Nanobody variants against a cold-shock DNA-binding domain protein

Target, cold-shock DNA-binding domain protein: MSTGTVKFYNSTKGFGFITKDDGGDLFFHISSVQGGEPNDGDKVEYELGEGPKGPCAINVKVTN

Starting nanobody (numbered sequentially, not by an antibody scheme): DVQLVESGGGLVQPGGSLRLSCAASGFTISSYTTGWFRQAPGKEREFIGAISADDDYASYAVSVKGRFTISRDNSKNTLYLQMNSLRPEDTAVYYCAANEGKRSLRKDTEYWGQGTLVTVSS

This is the structural model for those sequences.
Amino acid sequence: MSTGTVKFYNSTKGFGFITKDDGGDLFFHISSVQGGEPNDGDKVEYELGEGPKGPCAINVKVTN
Amino acid sequence: DVQLVESGGGLVQPGGSLRLSCAASGFTISSYTTGWFRQAPGKEREFIGAISADDDYASYAVSVKGRFTISRDNSKNTLYLQMNSLRPEDTAVYYCAANEGKRSLRKDTEYWGQGTLVTVSS
């Protein structure tokens, strides 16, 4: 389990990026987010997973 | 009536391959986020991966990276899990799962199959 902040979420395309607390950005798709669409700046917990283009976030949960 | 029925489980040797099927009825599989979980005896149910409604975005847990592939055949309304390079730690009951739309499977899965046993052993 890792933590970060939603850098942005594009509701039209259904994806965004998380700024990881330990540095760098990590892609996420809306189907990996629990509880519906997140907002830019939301604090999140997530797990590392693998998507079509490499690492992504899975099991993303907004914590704030 | 929504129903998910898994099949294809069995005994396989380490390094082997197996394809699981999950036949869906009562809904159109392409309109649901669908995926696979597994549960070994005495352990919590583990997320394996999912494929999103509509755009078919697929994602996987790191534990199965490069070994497992999720696919769907819309003409048969069936979800598949292709498992390659199987290991003894992959031994578990495998469940398919579905939520309408692009909703994540982890928290609030609406529908579960009954499970199919995969045993990886010499």

Every structure and binding outcome here was predicted by computation, and none was measured.

1. Binder Asp55, in CDR2, was mutated to Asn. The aspartate had formed a hydrogen bond with target His29. Mutant: Asp55 to Asn; predicted classification: strongly affinity-reducing relative to the starting design. The mutant could not be placed reliably on the target. Asn is nearly the same shape as Asp but uncharged, so the histidine probably preferred a carboxylate partner.

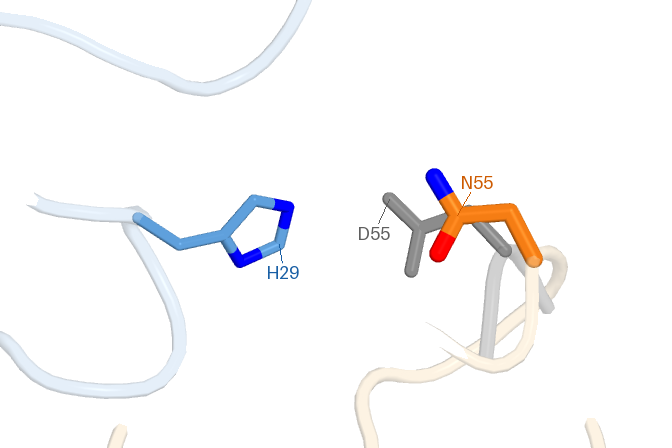
Asp55 to Asn beside target His29, with the old side chain gray, the new one orange and the target blue. Throughout, dashed lines are the polar contacts of just the one model drawn; some don't hold up in repeat predictions, and the text doesn't count them.

2. Binder Ser104, a CDR3 residue resting against target Ser32, was mutated to Asp. The Ser104 to Asp form was predicted to perform far worse than the starting design. No dependable complex emerged. A larger, charged side chain may have been hard to accommodate beside the target's short helix.

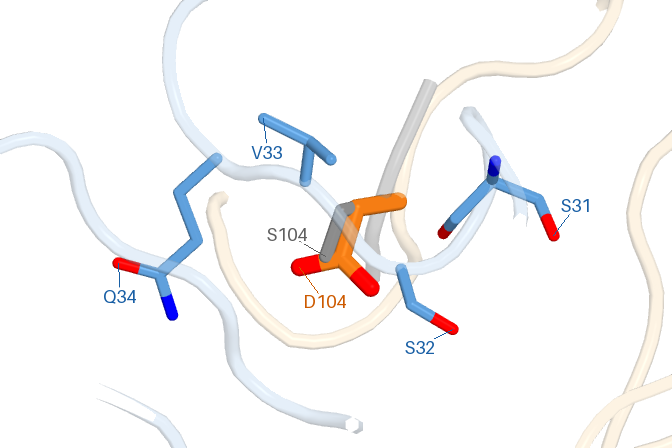
Ser104 to Asp, with target Ser31, Ser32, Val33 and Gln34.

3. Binder Thr33, in CDR1, was mutated to Ser. The threonine had only grazed target Ser31. In terms of predicted binding, Thr33 to Ser made the binder inferior to the starting design. Its position on the target became uncertain. The lost methyl group may have supported local packing, though so light a contact explained little.

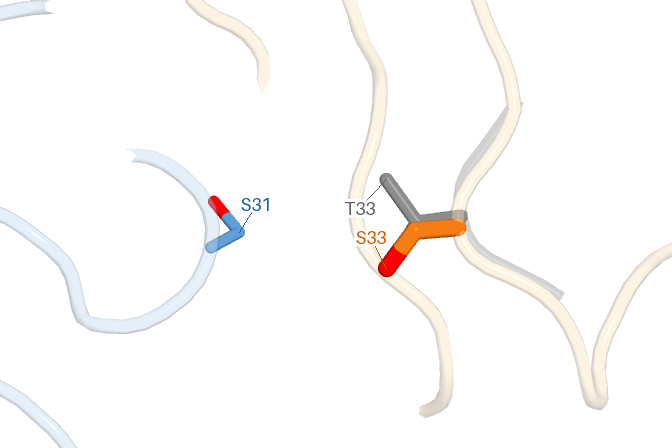
Thr33 to Ser near target Ser31.

4. Binder Tyr57, in CDR2, was mutated to Ala. Its ring had lain against target Phe27, His29 and Pro52. By prediction, Tyr57 to Ala strongly disfavored complex formation compared with the starting design. No clear binding mode remained, presumably because a methyl group could not cover that patch of aromatic and proline rings.

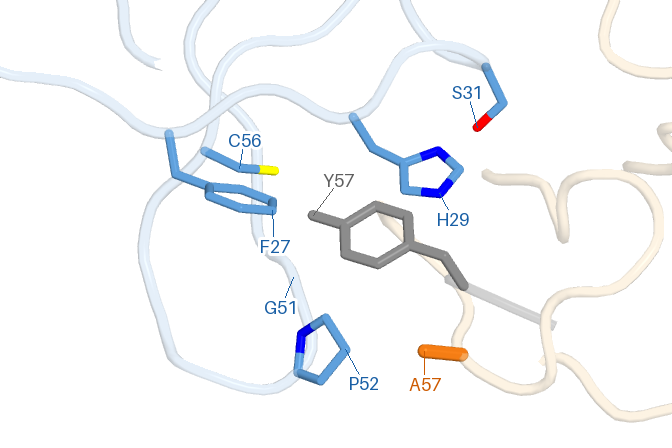
Tyr57 to Ala, laid onto the earlier pose, with target Phe27, His29 and Pro52.

5. Binder Tyr57, the partner of target Phe27, His29 and Pro52, was mutated to Ile. Note on Tyr57 to Ile: it greatly weakened predicted affinity relative to the starting design. The complex was poorly defined. Hydrophobicity alone seemed insufficient, since branched Ile lacks the flat face of a ring.

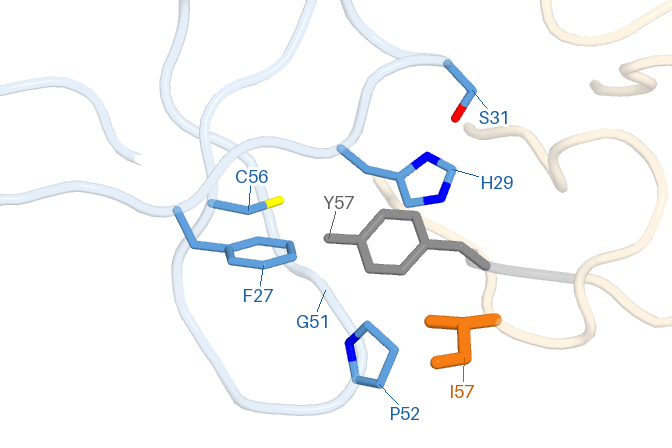
Tyr57 to Ile, overlaid on the earlier pose beside target Phe27, His29 and Pro52.

6. Binder Ser104, which touched target Ser32, was mutated to Gly. Mutant: Ser104 to Gly; predicted classification: strongly affinity-enhancing. It replaced the starting design as the best design so far. Gly104 formed a backbone-to-backbone hydrogen bond with target Val33, and binder framework residue Phe47 gained contact with target Asn59. Flexible and free of a side chain, glycine probably let the two backbones approach and pair.

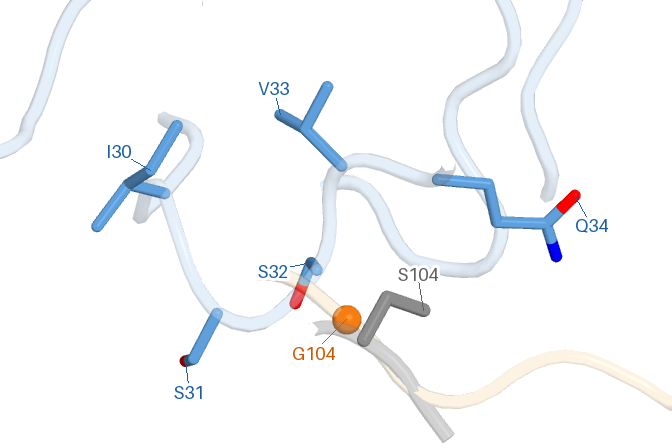
Ser104 to Gly, with target residues Ile30 through Gln34.

7. With Gly104 carried forward, binder Asp55 was mutated to Asn. The aspartate had kept its hydrogen bond to target His29. The Asp55 to Asn form was predicted to perform worse than the best design so far. Asn55 only brushed the histidine. The complex remained well defined this time, perhaps steadied by Gly104, but the neutral amide again appeared a poor substitute.

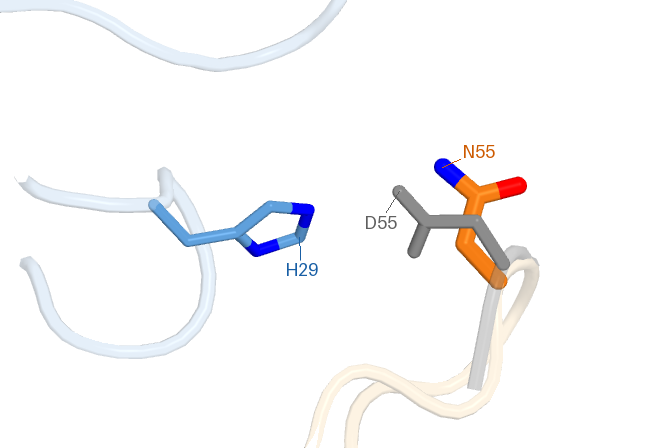
Asp55 to Asn next to target His29.

8. Binder Asp55, hydrogen-bonded to target His29, was mutated to Lys. In terms of computed binding, Asp55 to Lys made the binder far inferior to the best design so far. No trustworthy placement was found. Lysine is long, positive and unable to accept a hydrogen bond when charged, any of which could have spoiled the pairing.

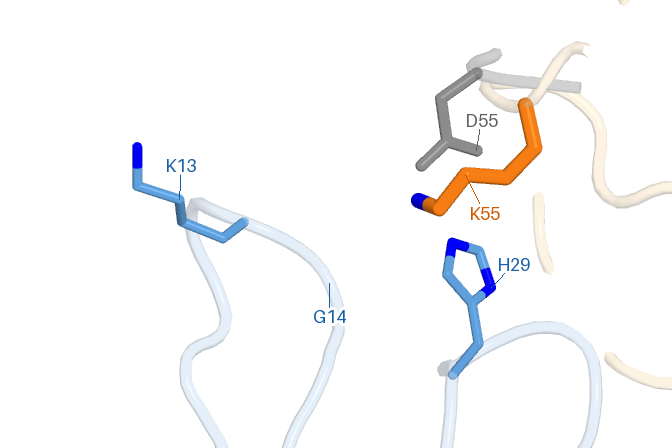
Asp55 to Lys, laid onto the earlier pose, with target Lys13, Gly14 and His29.

9. Binder Ser52, in CDR2, was mutated to Val. The serine had made only glancing contact with target His29 and Ser31. Ser52 to Val was predicted to strongly disfavor complex formation relative to the best design so far. The binding geometry was left unresolved. There may have been too little room for a branched side chain, or the hydroxyl may have mattered.

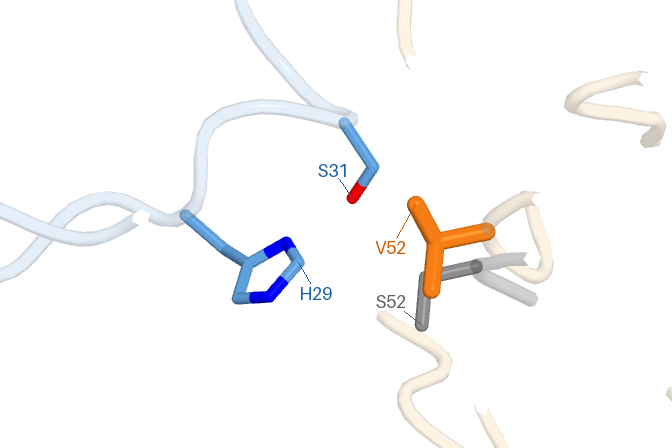
Ser52 to Val near target His29 and Ser31.

10. Binder Gly104, whose backbone paired with target Val33, was mutated to Tyr. Note on Gly104 to Tyr: it greatly weakened predicted affinity compared with the best design so far. The ring met target Ile30, Ser31 and Gly36, and binder Ser59 gained a hydrogen bond to target Ser32. However, the backbone pairing disappeared and binder Lys102 lost its packing against target Ile30, suggesting that the ring displaced the loop.

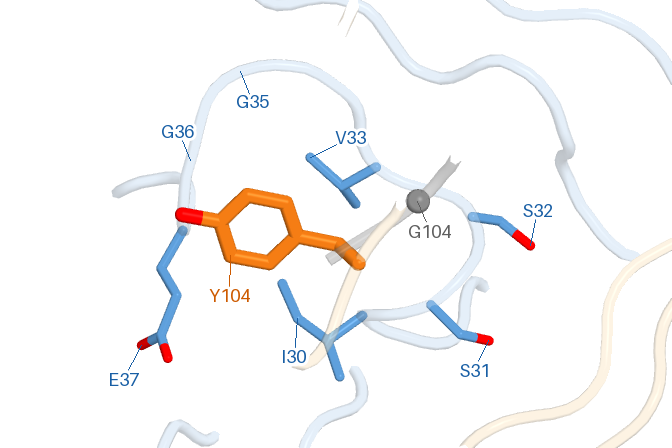
Gly104 to Tyr, with target Ile30, Ser31, Val33 and Gly36.

11. Binder Asp55, the hydrogen-bond partner of target His29, was mutated to Ser. Mutant: Asp55 to Ser; predicted classification: affinity-reducing relative to the best design so far. Ser55 scarcely reached the histidine, and a new hydrogen bond from binder Ser59 to target Ser32 did not compensate. As with Asn, polarity without negative charge seemed inadequate.

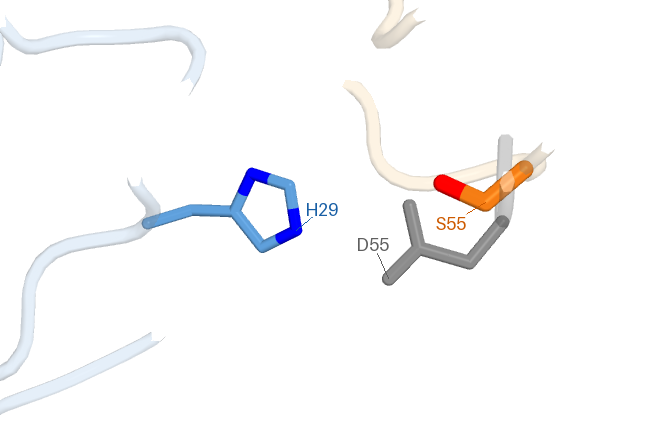
Asp55 to Ser beside target His29.

12. Binder Lys102, in CDR3, was mutated to Tyr. The lysine had rested on target Ile30 and shared a backbone hydrogen bond with target Ser31. The Lys102 to Tyr form was predicted to perform worse than the best design so far. Tyr102 kept the isoleucine contact but lost the hydrogen bond, possibly because the rigid ring shifted the main chain.

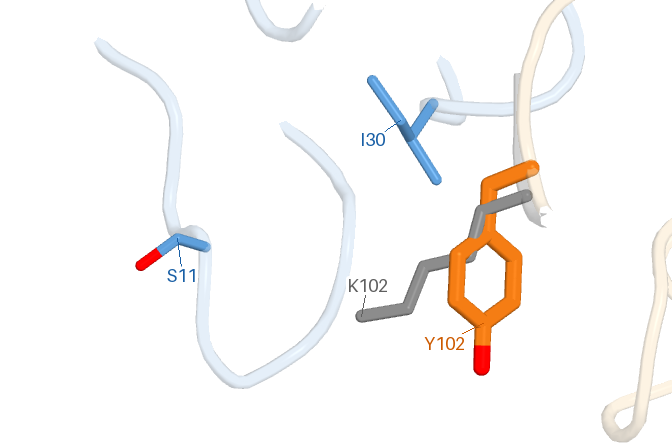
Lys102 to Tyr, with target Ser11 and Ile30.

13. Binder Tyr57, seated against target Phe27, His29 and Pro52, was mutated to Ser. In terms of predicted binding, Tyr57 to Ser made the binder far inferior to the best design so far. No convincing complex was obtained. A hydroxyl without the ring apparently could not engage this patch.

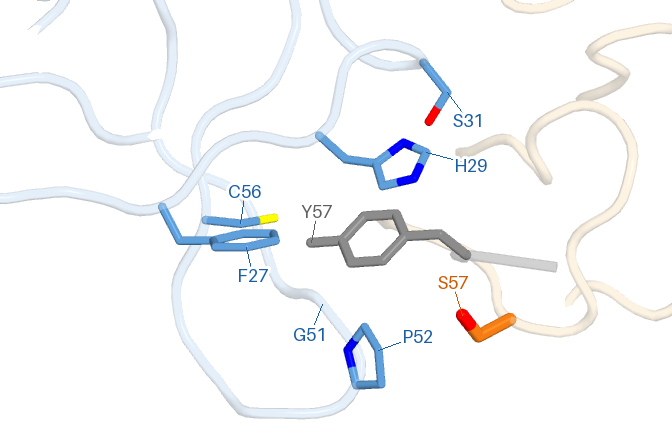
Tyr57 to Ser, overlaid on the earlier pose, with target Phe27, His29 and Pro52.

14. Binder Ser52, in faint contact with target His29 and Ser31, was mutated to Tyr. As modelled, Ser52 to Tyr strongly disfavored complex formation compared with the best design so far. The binder had no reliable orientation. Together with the Val result, this suggested a space suited to a small residue.

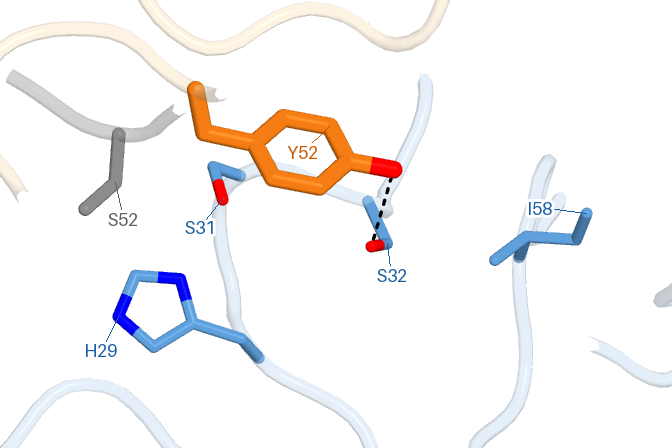
Ser52 to Tyr, with target His29, Ser31, Ser32 and Ile58.

15. Binder Arg106, a CDR3 residue lying against target Gln34, was mutated to Asp. Note on Arg106 to Asp: it improved predicted affinity, and the mutant, carrying Gly104 and Asp106, became the best design so far. Asp106 touched the same glutamine, so the contacts did not explain the gain. A shorter side chain or the reversed charge may have suited the loop's surroundings.

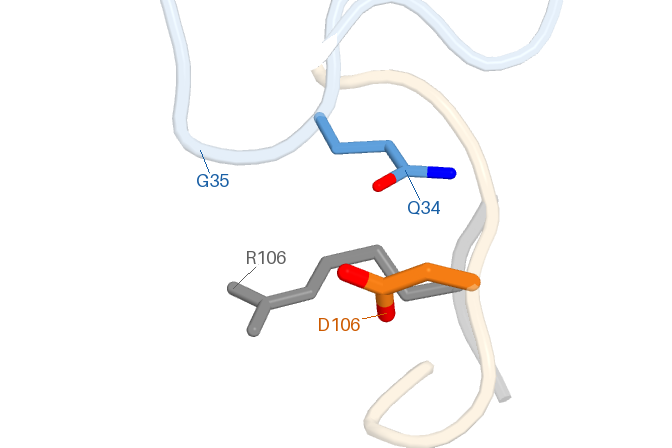
Arg106 to Asp near target Gln34 and Gly35.

16. Binder Gly104, backbone-bonded to target Val33, was mutated to Val. Mutant: Gly104 to Val; predicted classification: affinity-reducing relative to the best design so far. Val104 touched target Ser31 through Gln34 but lacked the backbone bond. Binder Phe47 also lost contact with target Asn59, as did binder Asp106 with target Gln34. The branched side chain probably held the backbones apart.

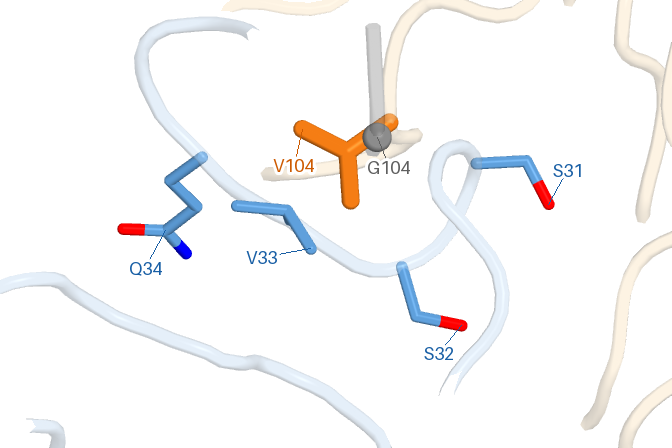
Gly104 to Val, with target residues Ser31 through Gln34.

17. Binder Gly104, paired through its backbone with target Val33, was mutated to Trp. The Gly104 to Trp form was predicted to perform far worse than the best design so far. The indole spread over target Ile30, Ser31 and Val33 through Gly36. Binder Arg103 gained contact with target Ile30 and a hydrogen bond to the backbone of target Ser11, while binder Ser59 bonded to target Ser32. These additions apparently could not offset losing the backbone pairing and the contact of binder Lys102 with target Ile30.

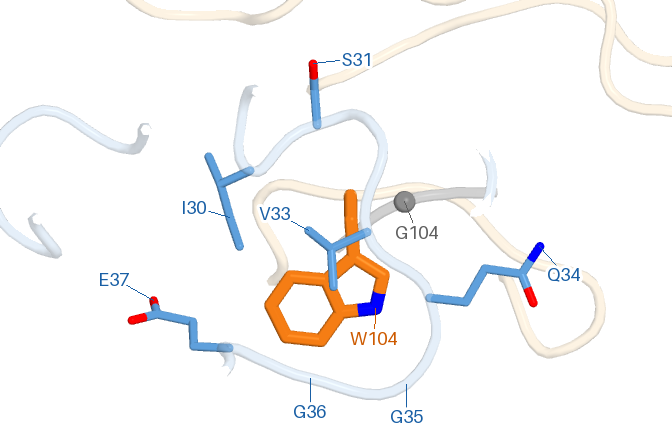
Gly104 to Trp, with target Ile30, Ser31 and Val33 through Glu37.

18. Binder Tyr57, in contact with target Phe27, His29 and Pro52, was mutated to Phe. Tyr57 to Phe was predicted to leave complex formation essentially unaffected, and the best design so far retained Tyr. Phe57 met the same target residues, implying that the ring did the work and the hydroxyl was dispensable.

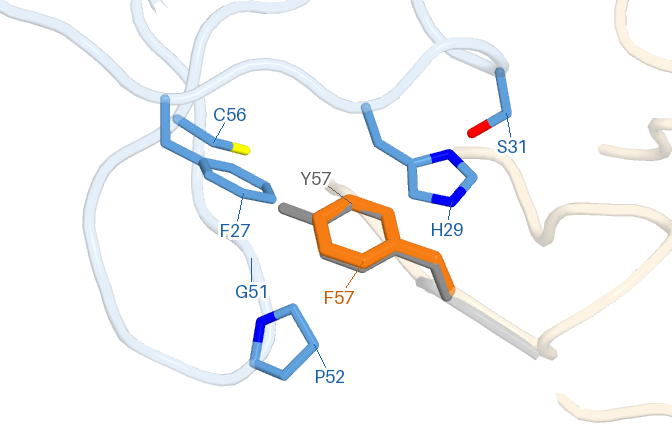
Tyr57 to Phe beside target Phe27, His29 and Pro52.

19. Binder Tyr57, whose ring covered target Phe27, His29 and Pro52, was mutated to His. In terms of predicted binding, Tyr57 to His made the binder far inferior to the best design so far. His57 kept those neighbors and binder Ser59 gained a hydrogen bond to target Ser32, so the contacts did not account for the drop. The smaller, more polar imidazole may have packed less favorably.

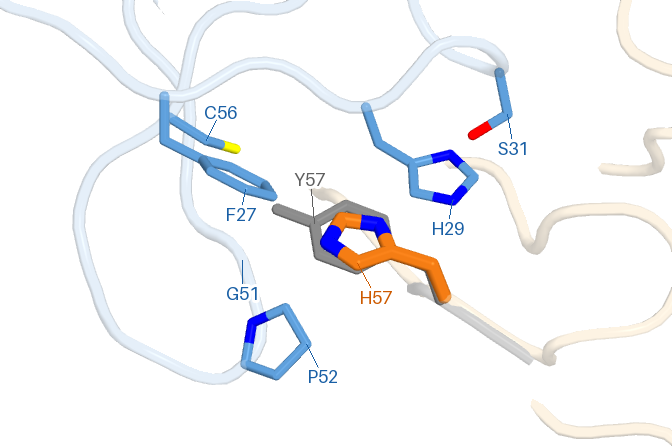
Tyr57 to His, with target Phe27, His29 and Pro52.

The best design overall was mutant 15, which combined Ser104 to Gly with Arg106 to Asp. It was predicted to bind far better than the starting design, through a confidently modelled interface.

Final sequence: DVQLVESGGGLVQPGGSLRLSCAASGFTISSYTTGWFRQAPGKEREFIGAISADDDYASYAVSVKGRFTISRDNSKNTLYLQMNSLRPEDTAVYYCAANEGKRGLDKDTEYWGQGTLVTVSS

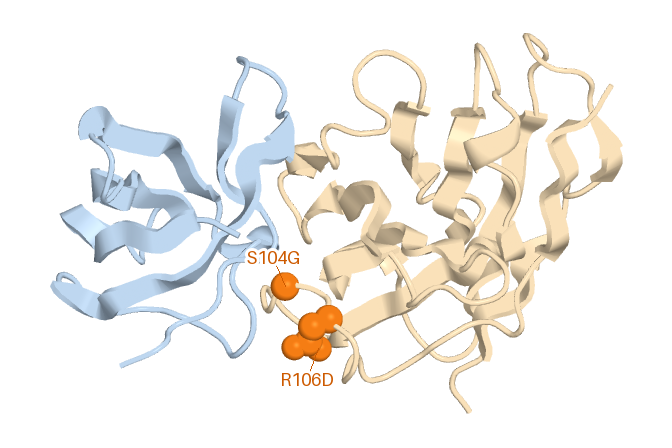
The final complex, with the target pale blue, the binder pale orange and the changed positions 104 and 106 as orange spheres.

For this target, the predictions favored a CDR3 that paired backbone to backbone beside the short helix. Gly was best at binder position 104, where it bonded to target Val33, and every side chain tried there did worse, even those that added contacts. Nearby in the binder, Lys was preferred to Tyr at 102, against target Ile30, and Asp to Arg at 106, against target Gln34.

Around target His29, the predictions favored Asp at binder position 55 for its hydrogen bond, a small Ser at 52, and a Tyr or Phe ring at 57 that also covered target Phe27 and Pro52. Thr was preferred to Ser at binder position 33, beside target Ser31. The binder's framework contributed too, though it was never varied: Phe47 met target Ile58 and Asn59, Val62 met target Leu48 and Gly49, and Tyr60 and Lys65 engaged target Glu50 through a backbone hydrogen bond and a salt bridge, respectively. The predictions argued against neutral or positive residues at binder position 55, added bulk at 52 or 104, and small, aliphatic or imidazole side chains at 57.